# Designing a minibinder against a bacterial DUF2249 domain-containing protein

The target was a DUF2249 domain-containing protein from Bacteria.

Target sequence: MTDDVRERLDVRPVAPSQRYDRIIGVYESLETGQAMELVVDHDPTCMYYTLEATRGRDAFAFDYLDRGPRVWRVRVRKLRDVETRDPFGVAD

Starting binder sequence: NKFRFAYANGGFASPQSLIAALALQVSELKPEDYDRLIKKNRKLIKDAMKKHGMTADELADGVEDFLKELLGRPLPGADEFRAILRKYLQ

In silico complex, binder last:
Amino acid sequence: MTDDVRERLDVRPVAPSQRYDRIIGVYESLETGQAMELVVDHDPTCMYYTLEATRGRDAFAFDYLDRGPRVWRVRVRKLRDVETRDPFGVAD
Amino acid sequence: NKFRFAYANGGFASPQSLIAALALQVSELKPEDYDRLIKKNRKLIKDAMKKHGMTADELADGVEDFLKELLGRPLPGADEFRAILRKYLQ
């Protein structure tokens, strides 16, 4: 058990179309400095690049605890509070 | 301003960052709006593609794959989107 993980989220039983909202919901609930543990059935690179694109590299940490092949565990830590932005400057 | 934009090296640190940003944007759009999006951002996207050695087809593939993984469904109007990327970013 990690001593600074606020929430562990296992999305393997979650339908693929609902995983993004679940993961982002937990991430947004974190206070600065808190982390979540994400458990998935594949390398979660899409979530990494989503956070990179919407928050910036300096806003979060993404540490692999297990690298599969069957079970992937990643600790995602919120380092700064930033609001998301459409990278192309057209949000609505 | 309520938003912060991912940046570095012309706005995108990696090919995957460009793919993610574009995929997220198109996920909020109808196919009829794709042309305007790509045309409006042509220079930004093309500069990032050149920097990272990407082709229009690789970008289209990446966006389609990213949305399938992220949303669990195909990109609406994928053939049209690819044609638009080829039109402006070739």
């Amino acid at each position: 058990m990690t001593d600074d993980v606020r929430e562990r989220l296992d999305v393997r039983p979650v339908a693929p179309s609902q995983r993004y909202d679940r993961i982002i919901g937990v991430y947004e609930s974190l206070e600065t400095g808190q982390a979540m543990e994400l458990v998935v059935d594949h390398d979660p690179t899409c979530m990494y690049y989503t956070l990179e694109a919407t928050r910036g590299r300096d806003a979060f940490a993404f540490d692999y605890l297990d690298r599969g092949p069957r079970v992937w565990r990643v600790r995602v830590r919120k380092l700064r509070d930033v609001e998301t932005r459409d990278p192309f400057g057209v949000a609505d | 301003n309520k938003f912060r934009f991912a940046y570095a090296n012309g706005g995108f640190a990696s090919p995957q960052s460009l793919i993610a940003a574009l995929a997220l944007q198109v996920s909020e759009l109808k196919p009829e709006d794709y042309d305007r999006l790509i045309k409006k951002n042509r220079k930004l996207i093309k500069d990032a593609m050149k920097k990272h050695g990407m082709t229009a087809d690789e970008l289209a593939d990446g966006v389609e794959d990213f949305l399938k993984e992220l949303l669990g469904r195909p990109l609406p109007g994928a053939d049209e989107f690819r044609a638009i990327l080829r039109k402006y970013l070739q």

All structures and binding outcomes described here were computed rather than measured.

## The face around target Y49 and Y20

The first variant combined S14->T and A20->G in the binder and was predicted to bind more weakly than the starting design, which remained the baseline. In the loop before helix 2, threonine only grazed target Y49, E52 and R57, as serine had. Within helix 2, A20 had packed against target Y49, whereas glycine merely brushed target A53. Losing a methyl group and loosening the helix could explain the result, although the changes were not tested separately.

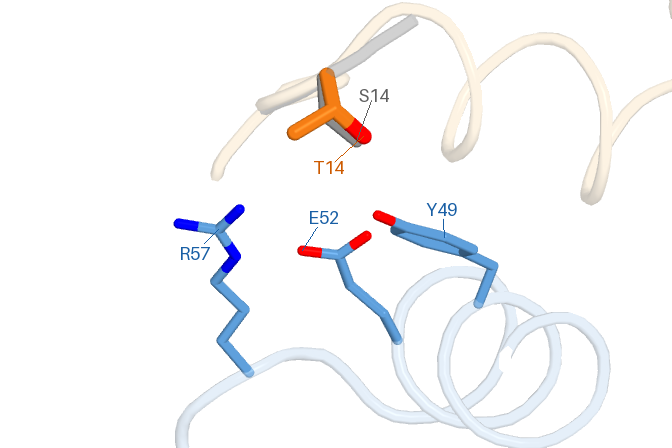
S14->T near target Y49, E52 and R57, with the old side chain gray, the new one orange and target residues blue. Each close-up shows one of several predicted models, with close polar atoms joined by dashes; the text counts only contacts that most of the models share.

Together, F3->Y and F66->H were predicted to strengthen binding, and this variant became the baseline. In helix 1, F3 had rested on target R85, which tyrosine scarcely reached. In helix 4, histidine preserved the packing of F66 against target C46 and added a hydrogen bond to target T50. A ring that can also pair with a hydroxyl plausibly suited this site, though neither change can take sole credit.

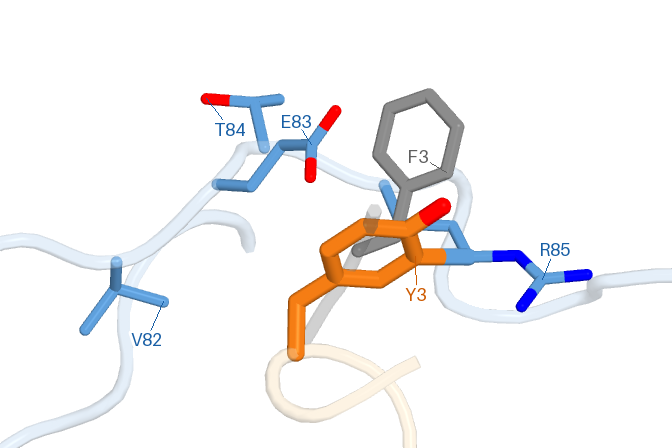
F3->Y beside target V82, E83, T84 and R85.

L71->Y, also in helix 4, was computed to be unfavorable and was dropped. Leucine and tyrosine both packed against target Y20, so the contacts did not explain the difference.

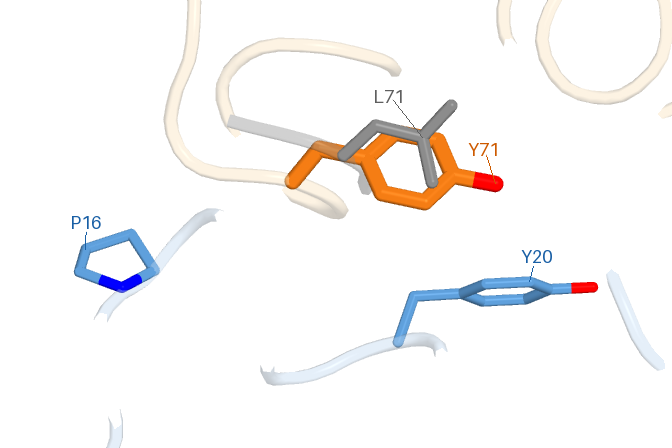
L71->Y near target P16 and Y20.

A variant with N1->Y, Y7->H and A20->V was predicted to bind far more weakly. Neither residue at position 1 held a steady contact. Y7 in helix 1 had lain against target R85 and P87, but the smaller histidine kept only P87. V20 packed on target Y49 and T50, while H66 lost its hydrogen bond to T50 and binder L70 left target C46. The branched valine may have crowded the neighboring helix 4 contacts.

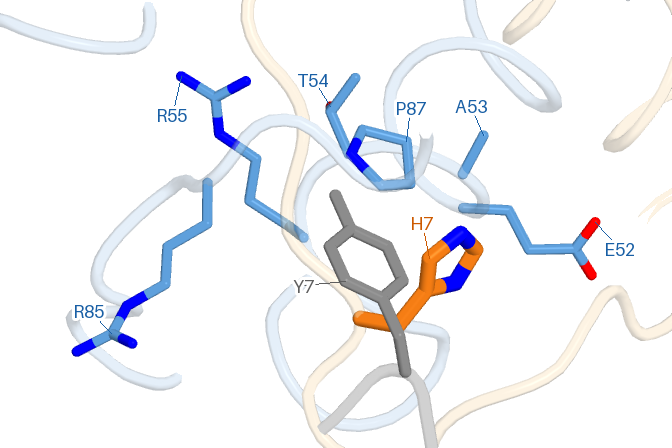
Y7->H among target E52, A53, T54, R55, R85 and P87.

Combining Q16->Y, A20->E and K40->E was computed to be strongly unfavorable, and the binder could no longer be placed reliably. Q16 and A20 had both packed on target Y49, while K40 in helix 3 had just touched target V90. Added bulk near Y49, or extra negative charge against an acidic target, might have been responsible, but there were no dependable new contacts to judge from.

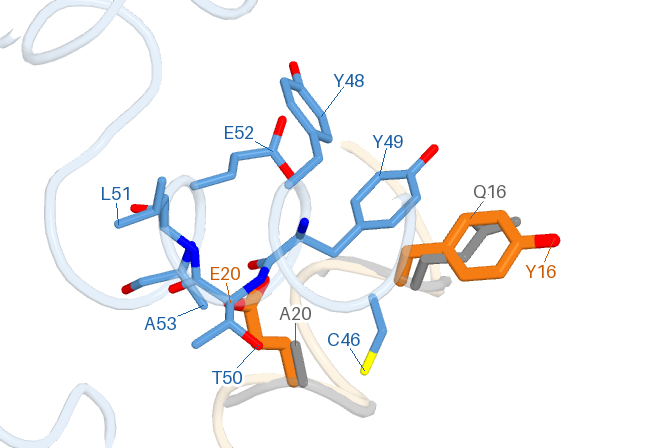
A20->E and Q16->Y laid onto the earlier design's pose, near target C46, Y49, T50 and A53.

## The target's C-terminal tail and the loop at R57

On its own, Q25->K in helix 2 was predicted to strengthen binding and entered the baseline. Glutamine had hydrogen-bonded to target D86 and packed on target F88. Lysine packed against both and formed a salt bridge with D86. Its hydrocarbon stem could cover the aromatic ring while its charged tip met the carboxylate, which apparently outweighed binder E28 coming close to the like-charged D86.

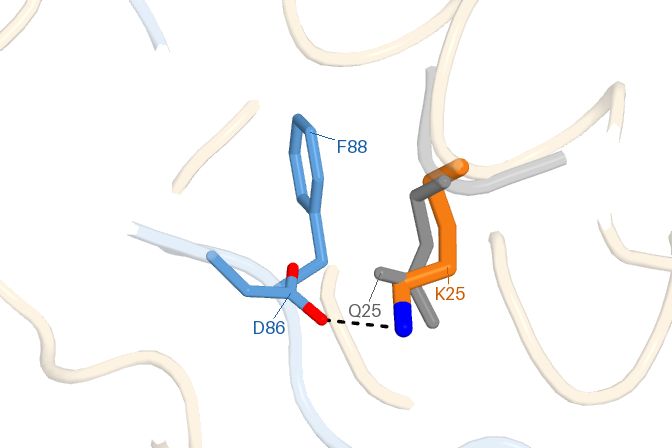
Q25->K beside target D86 and F88.

A13->P left predicted binding essentially unchanged and was not kept at this stage. Alanine in this loop had only skimmed target E52 and R57. Proline packed against R57, but that contact brought no evident benefit.

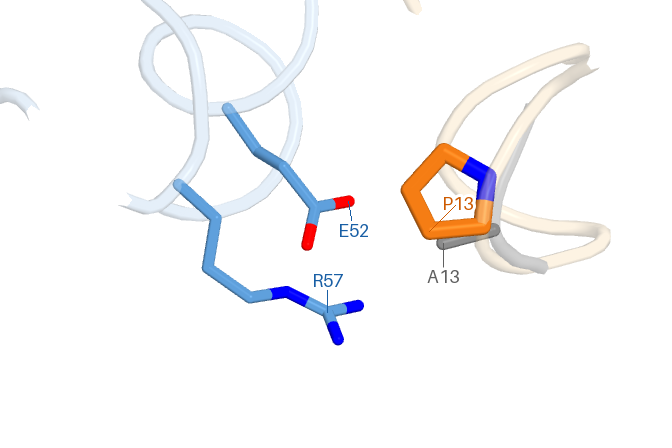
A13->P near target E52 and R57.

Y7->W, K25->Q and R36->S were together predicted to weaken binding sharply. Tryptophan packed on target A53, T54 and P87, where Y7 had only grazed P87 in this baseline, and binder L18 reached target F88. However, Q25 exchanged the salt bridge to target D86 for a hydrogen bond, and S36 in helix 3 gave up the light contact of arginine with target D92. Reversing Q25->K probably contributed, and neither the added packing nor the departure of binder E28 from D86 compensated.

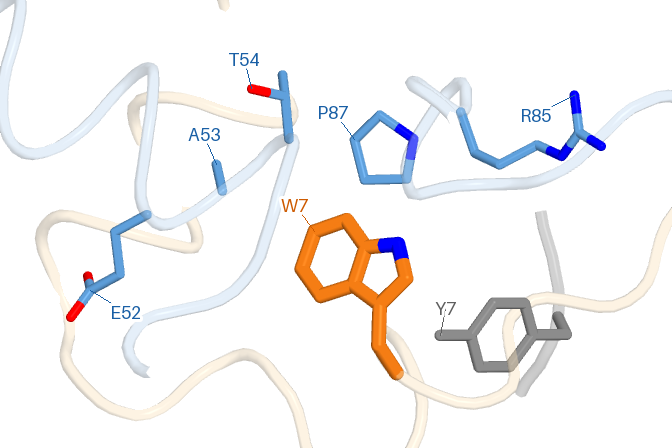
Y7->W near target A53, T54, R85 and P87, with the old binder laid onto the new pose.

D33->N in helix 3 was computed to be roughly neutral, so the baseline stood. Aspartate had no steady partner, and asparagine made only a glancing contact with target D92. Binder E28 also moved away from target D86, without an appreciable gain.

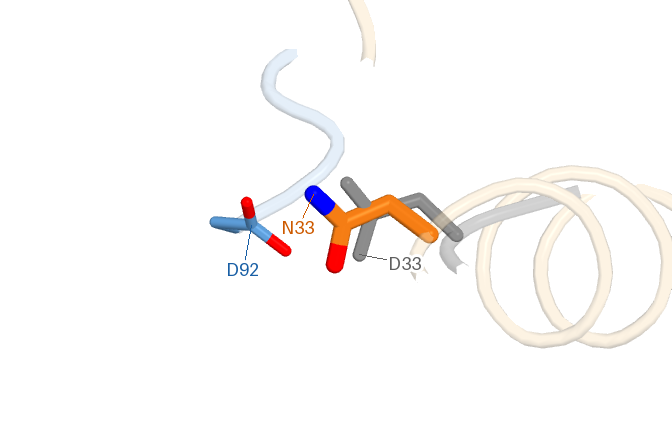
D33->N near target D92.

The variant carrying S14->A, N41->H and L44->Y was predicted to bind more weakly. A14 packed on target Y49, which serine had hardly touched. In helix 3, H41 stayed against target F88 but lacked the hydrogen bond that N41 had made to the backbone of target G89. L44 had packed on target P87 and F88, whereas tyrosine found no stable contact. The binder shifted and its F12 left P87, suggesting that the larger rings fitted this site poorly.

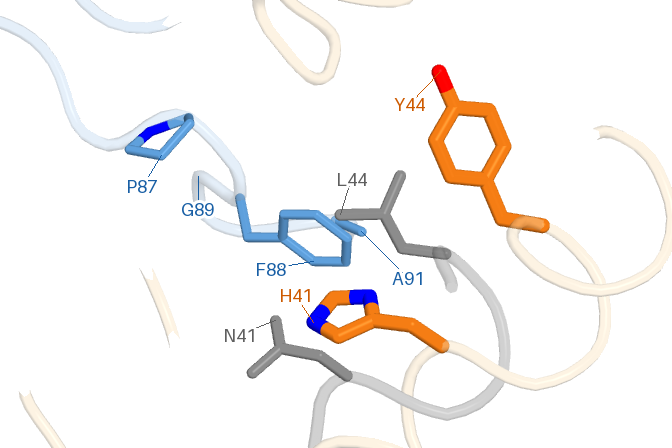
N41->H and L44->Y near target P87, F88, G89 and A91.

F5->N, A6->L and L29->F were jointly computed to be favorable, and all three were carried forward. Positions 5 and 6 in helix 1 had no steady target contact before or after. In the loop following helix 2, phenylalanine packed on target V90, which leucine had not engaged. This extra nonpolar contact was the likeliest explanation, although indirect effects of the other changes could not be excluded.

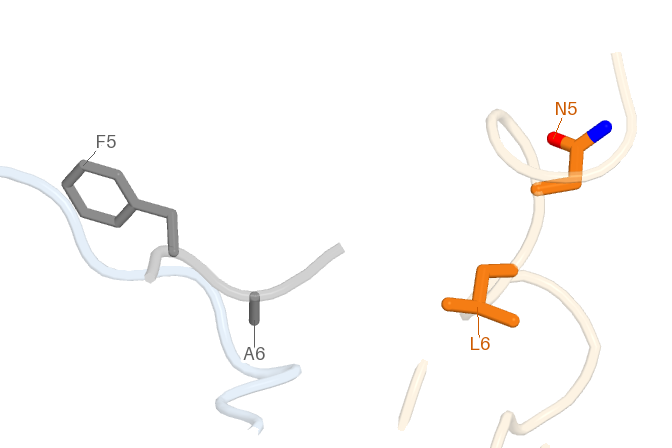
F5->N and A6->L with the old binder laid onto the new pose and no target residue close enough to be drawn.

## The nonpolar patches and their polar edges

F12->A, L24->T and L71->M gave a variant predicted to bind more weakly. The loop residue F12 had covered target P87 and F88, and alanine held neither. In helix 2, L24 had packed against target Y20 and T50, while threonine lay against target T54 instead. M71 retained the contact of leucine with Y20. As the binder shifted, its A21 gained P87, but its F29, K40 and L44 lost packing on the target's tail. Trimming large nonpolar side chains probably left the binder less well seated.

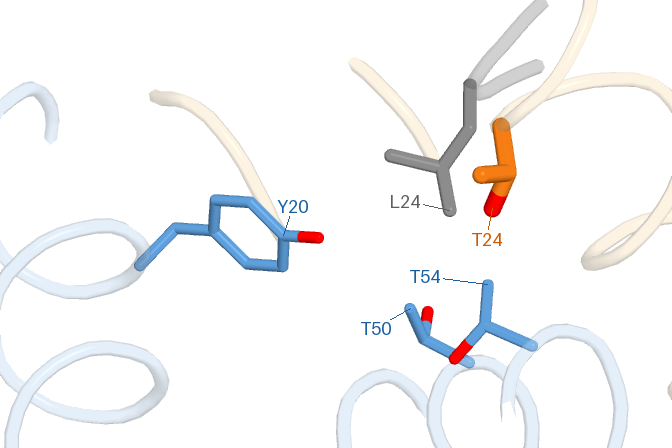
L24->T near target Y20, T50 and T54.

The combination of A13->P, L18->F, D33->N and P76->R was predicted to bind more tightly and became the baseline. P13 packed on target E52, which alanine had only brushed, and F18 in helix 2 lightly touched target F88, where leucine had no steady contact. Unlike aspartate, N33 packed against target D92 and hydrogen-bonded to it, as an amide can with a carboxylate. Loop position 76 made no steady contact with either side chain.

Elsewhere, binder N1 gained a hydrogen bond to the backbone of target D86, and binder Y3 bonded to target E83 and packed on target R85. Binder K25 and K40 lost some packing, and N41 lost its bond to target G89. Because A13->P and D33->N had each been neutral alone, the gain presumably came from the other changes or from the combination.

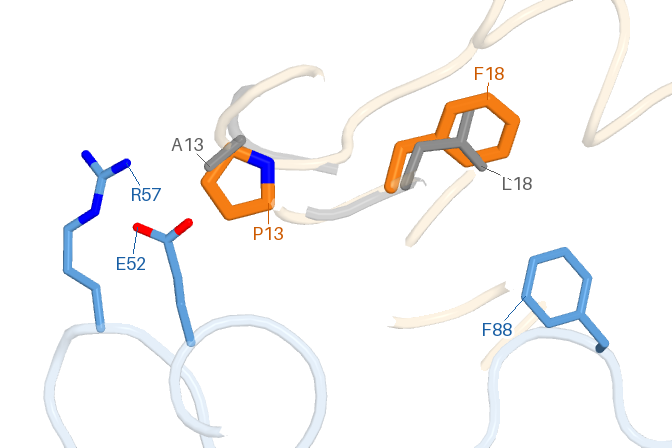
A13->P and L18->F near target E52, R57 and F88.

Q16->P in helix 2 was predicted to weaken binding and was set aside. Both residues packed on target Y49, but contacts changed along the distant tail. Binder K25 lost a hydrogen bond to the backbone of target V90, F29 left target A91 and D92, and E28 again approached target D86, although binder K40 and N41 regained target G89. Proline may have altered the start of the helix and, with it, the seating of the binder.

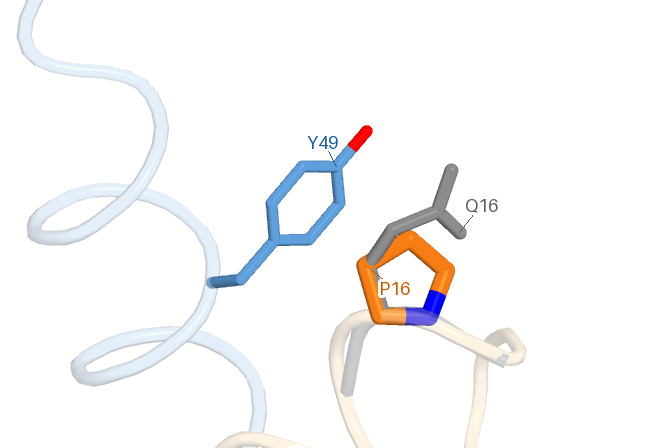
Q16->P beside target Y49.

Pairing A21->W with N41->E was computed to be unfavorable. A21 in helix 2 had packed against target F88, but tryptophan only grazed target A53. N41 had packed on F88 and bonded to its backbone, whereas glutamate made no lasting contact. Binder Y7 gained contacts with target E52 and A53, while binder N1, K2 and Y3 lost their polar links to target D86 and E83. The space around F88 seemed ill suited to this added bulk and charge.

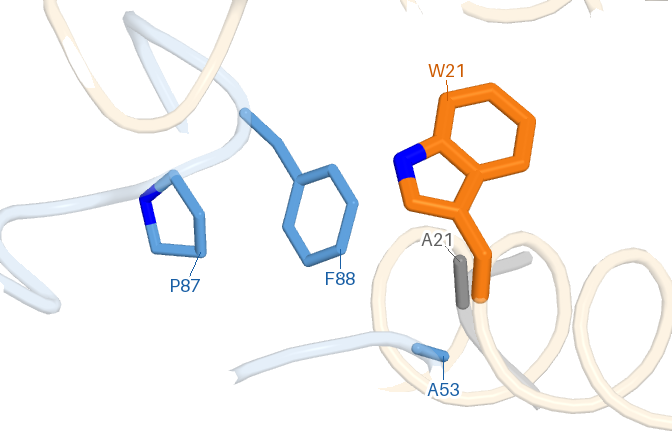
A21->W near target A53, P87 and F88.

## The target segment from E83 to D92

With R36->P and L44->F, the binder was predicted to bind more weakly. R36 had formed a salt bridge with target D92 and a hydrogen bond to the backbone of target A91. Proline, which has no charge or donor and tends to disrupt helices, made neither. F44 packed on target P87 and F88 as leucine had. Binder S17 gained target A53, but binder K25 and F29 lost contacts with target V90, suggesting that the end of the tail had loosened.

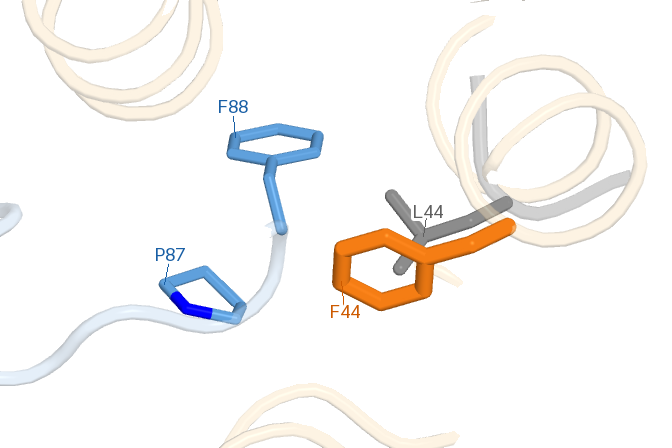
L44->F beside target P87 and F88.

Y3->T, L6->F, Y7->V and F18->K were computed to be highly unfavorable as a set. Y3 and Y7 had hydrogen-bonded to target E83 and R85 respectively and, with L6, had packed along target R85 to P87. None of their replacements held a steady contact. K18 packed on target F88 where phenylalanine had only brushed it, but the binder shifted and its N1, K2 and F12 also lost contacts. Threonine and valine probably lacked the reach of the tyrosines.

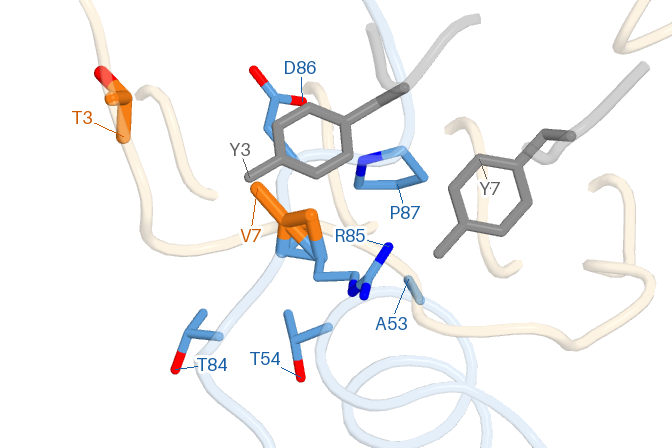
Y3->T and Y7->V near target T84, R85, D86 and P87, with the old binder laid onto the new pose.

L22->D, K25->L, E28->N and R36->N were predicted to weaken binding greatly, leaving no trustworthy arrangement of the complex. L22 in helix 2 had packed on target F88, K25 and R36 had formed salt bridges with target D86 and D92, and E28 had only skimmed D92. Removing these positive charges while placing a carboxylate at a nonpolar site was a plausible cause, though the individual effects were unresolved.

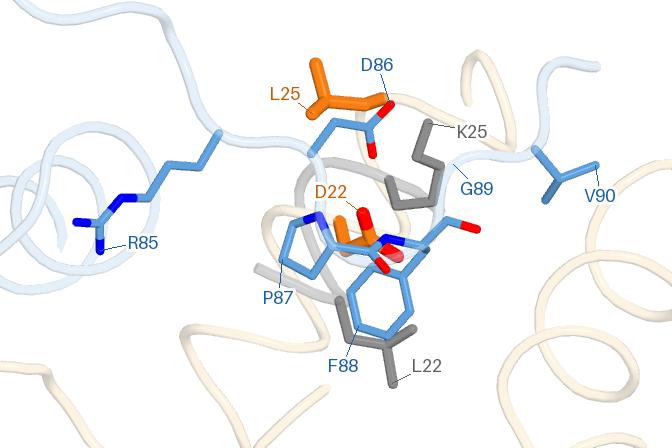
K25->L and L22->D laid onto the earlier design's pose, near target D86, P87, F88 and V90.

## What the target favors

The best design carried F3->Y, F5->N, A6->L, A13->P, L18->F, Q25->K, L29->F, D33->N, F66->H and P76->R. It was predicted to bind far more tightly than the starting design, with a confidently modelled interface.

Final binder sequence: NKYRNLYANGGFPSPQSFIAALALKVSEFKPENYDRLIKKNRKLIKDAMKKHGMTADELADGVEDHLKELLGRPLRGADEFRAILRKYLQ

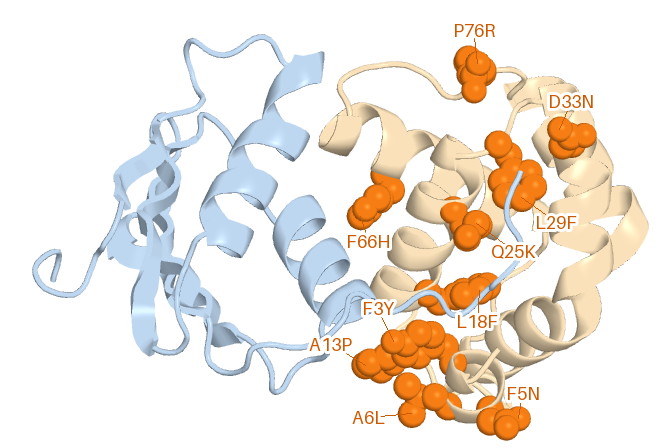
The whole final complex, with the target pale blue, the binder pale orange and side chains that differ from the start shown as orange spheres.

The predictions favor a close nonpolar fit around target P87 and F88, supplied by binder F12, a small A21 and aliphatic L22, L44 and I45, with the amide of N41 bonding to the target backbone. Along the rest of the tail they favor tyrosines at binder positions 3 and 7, an aromatic residue at 29, an amide at 33, and positive charges at 25 and 36 facing target D86 and D92. Lysine at 25 has the most direct support, since most other preferences rest on combined changes.

Against target Y20, C46, Y49 and T50, the predictions favor binder Q16, alanine at 20, leucines at 24, 70 and 71, and a hydrogen-bonding ring at 66. They argue against proline at 16 and tyrosine at 71. Less certainly, they disfavor replacing A20, adding bulk at 21, 41 or 44, shortening 3, 7, 12 or 24, and introducing acidic residues or removing positive ones along the target's tail.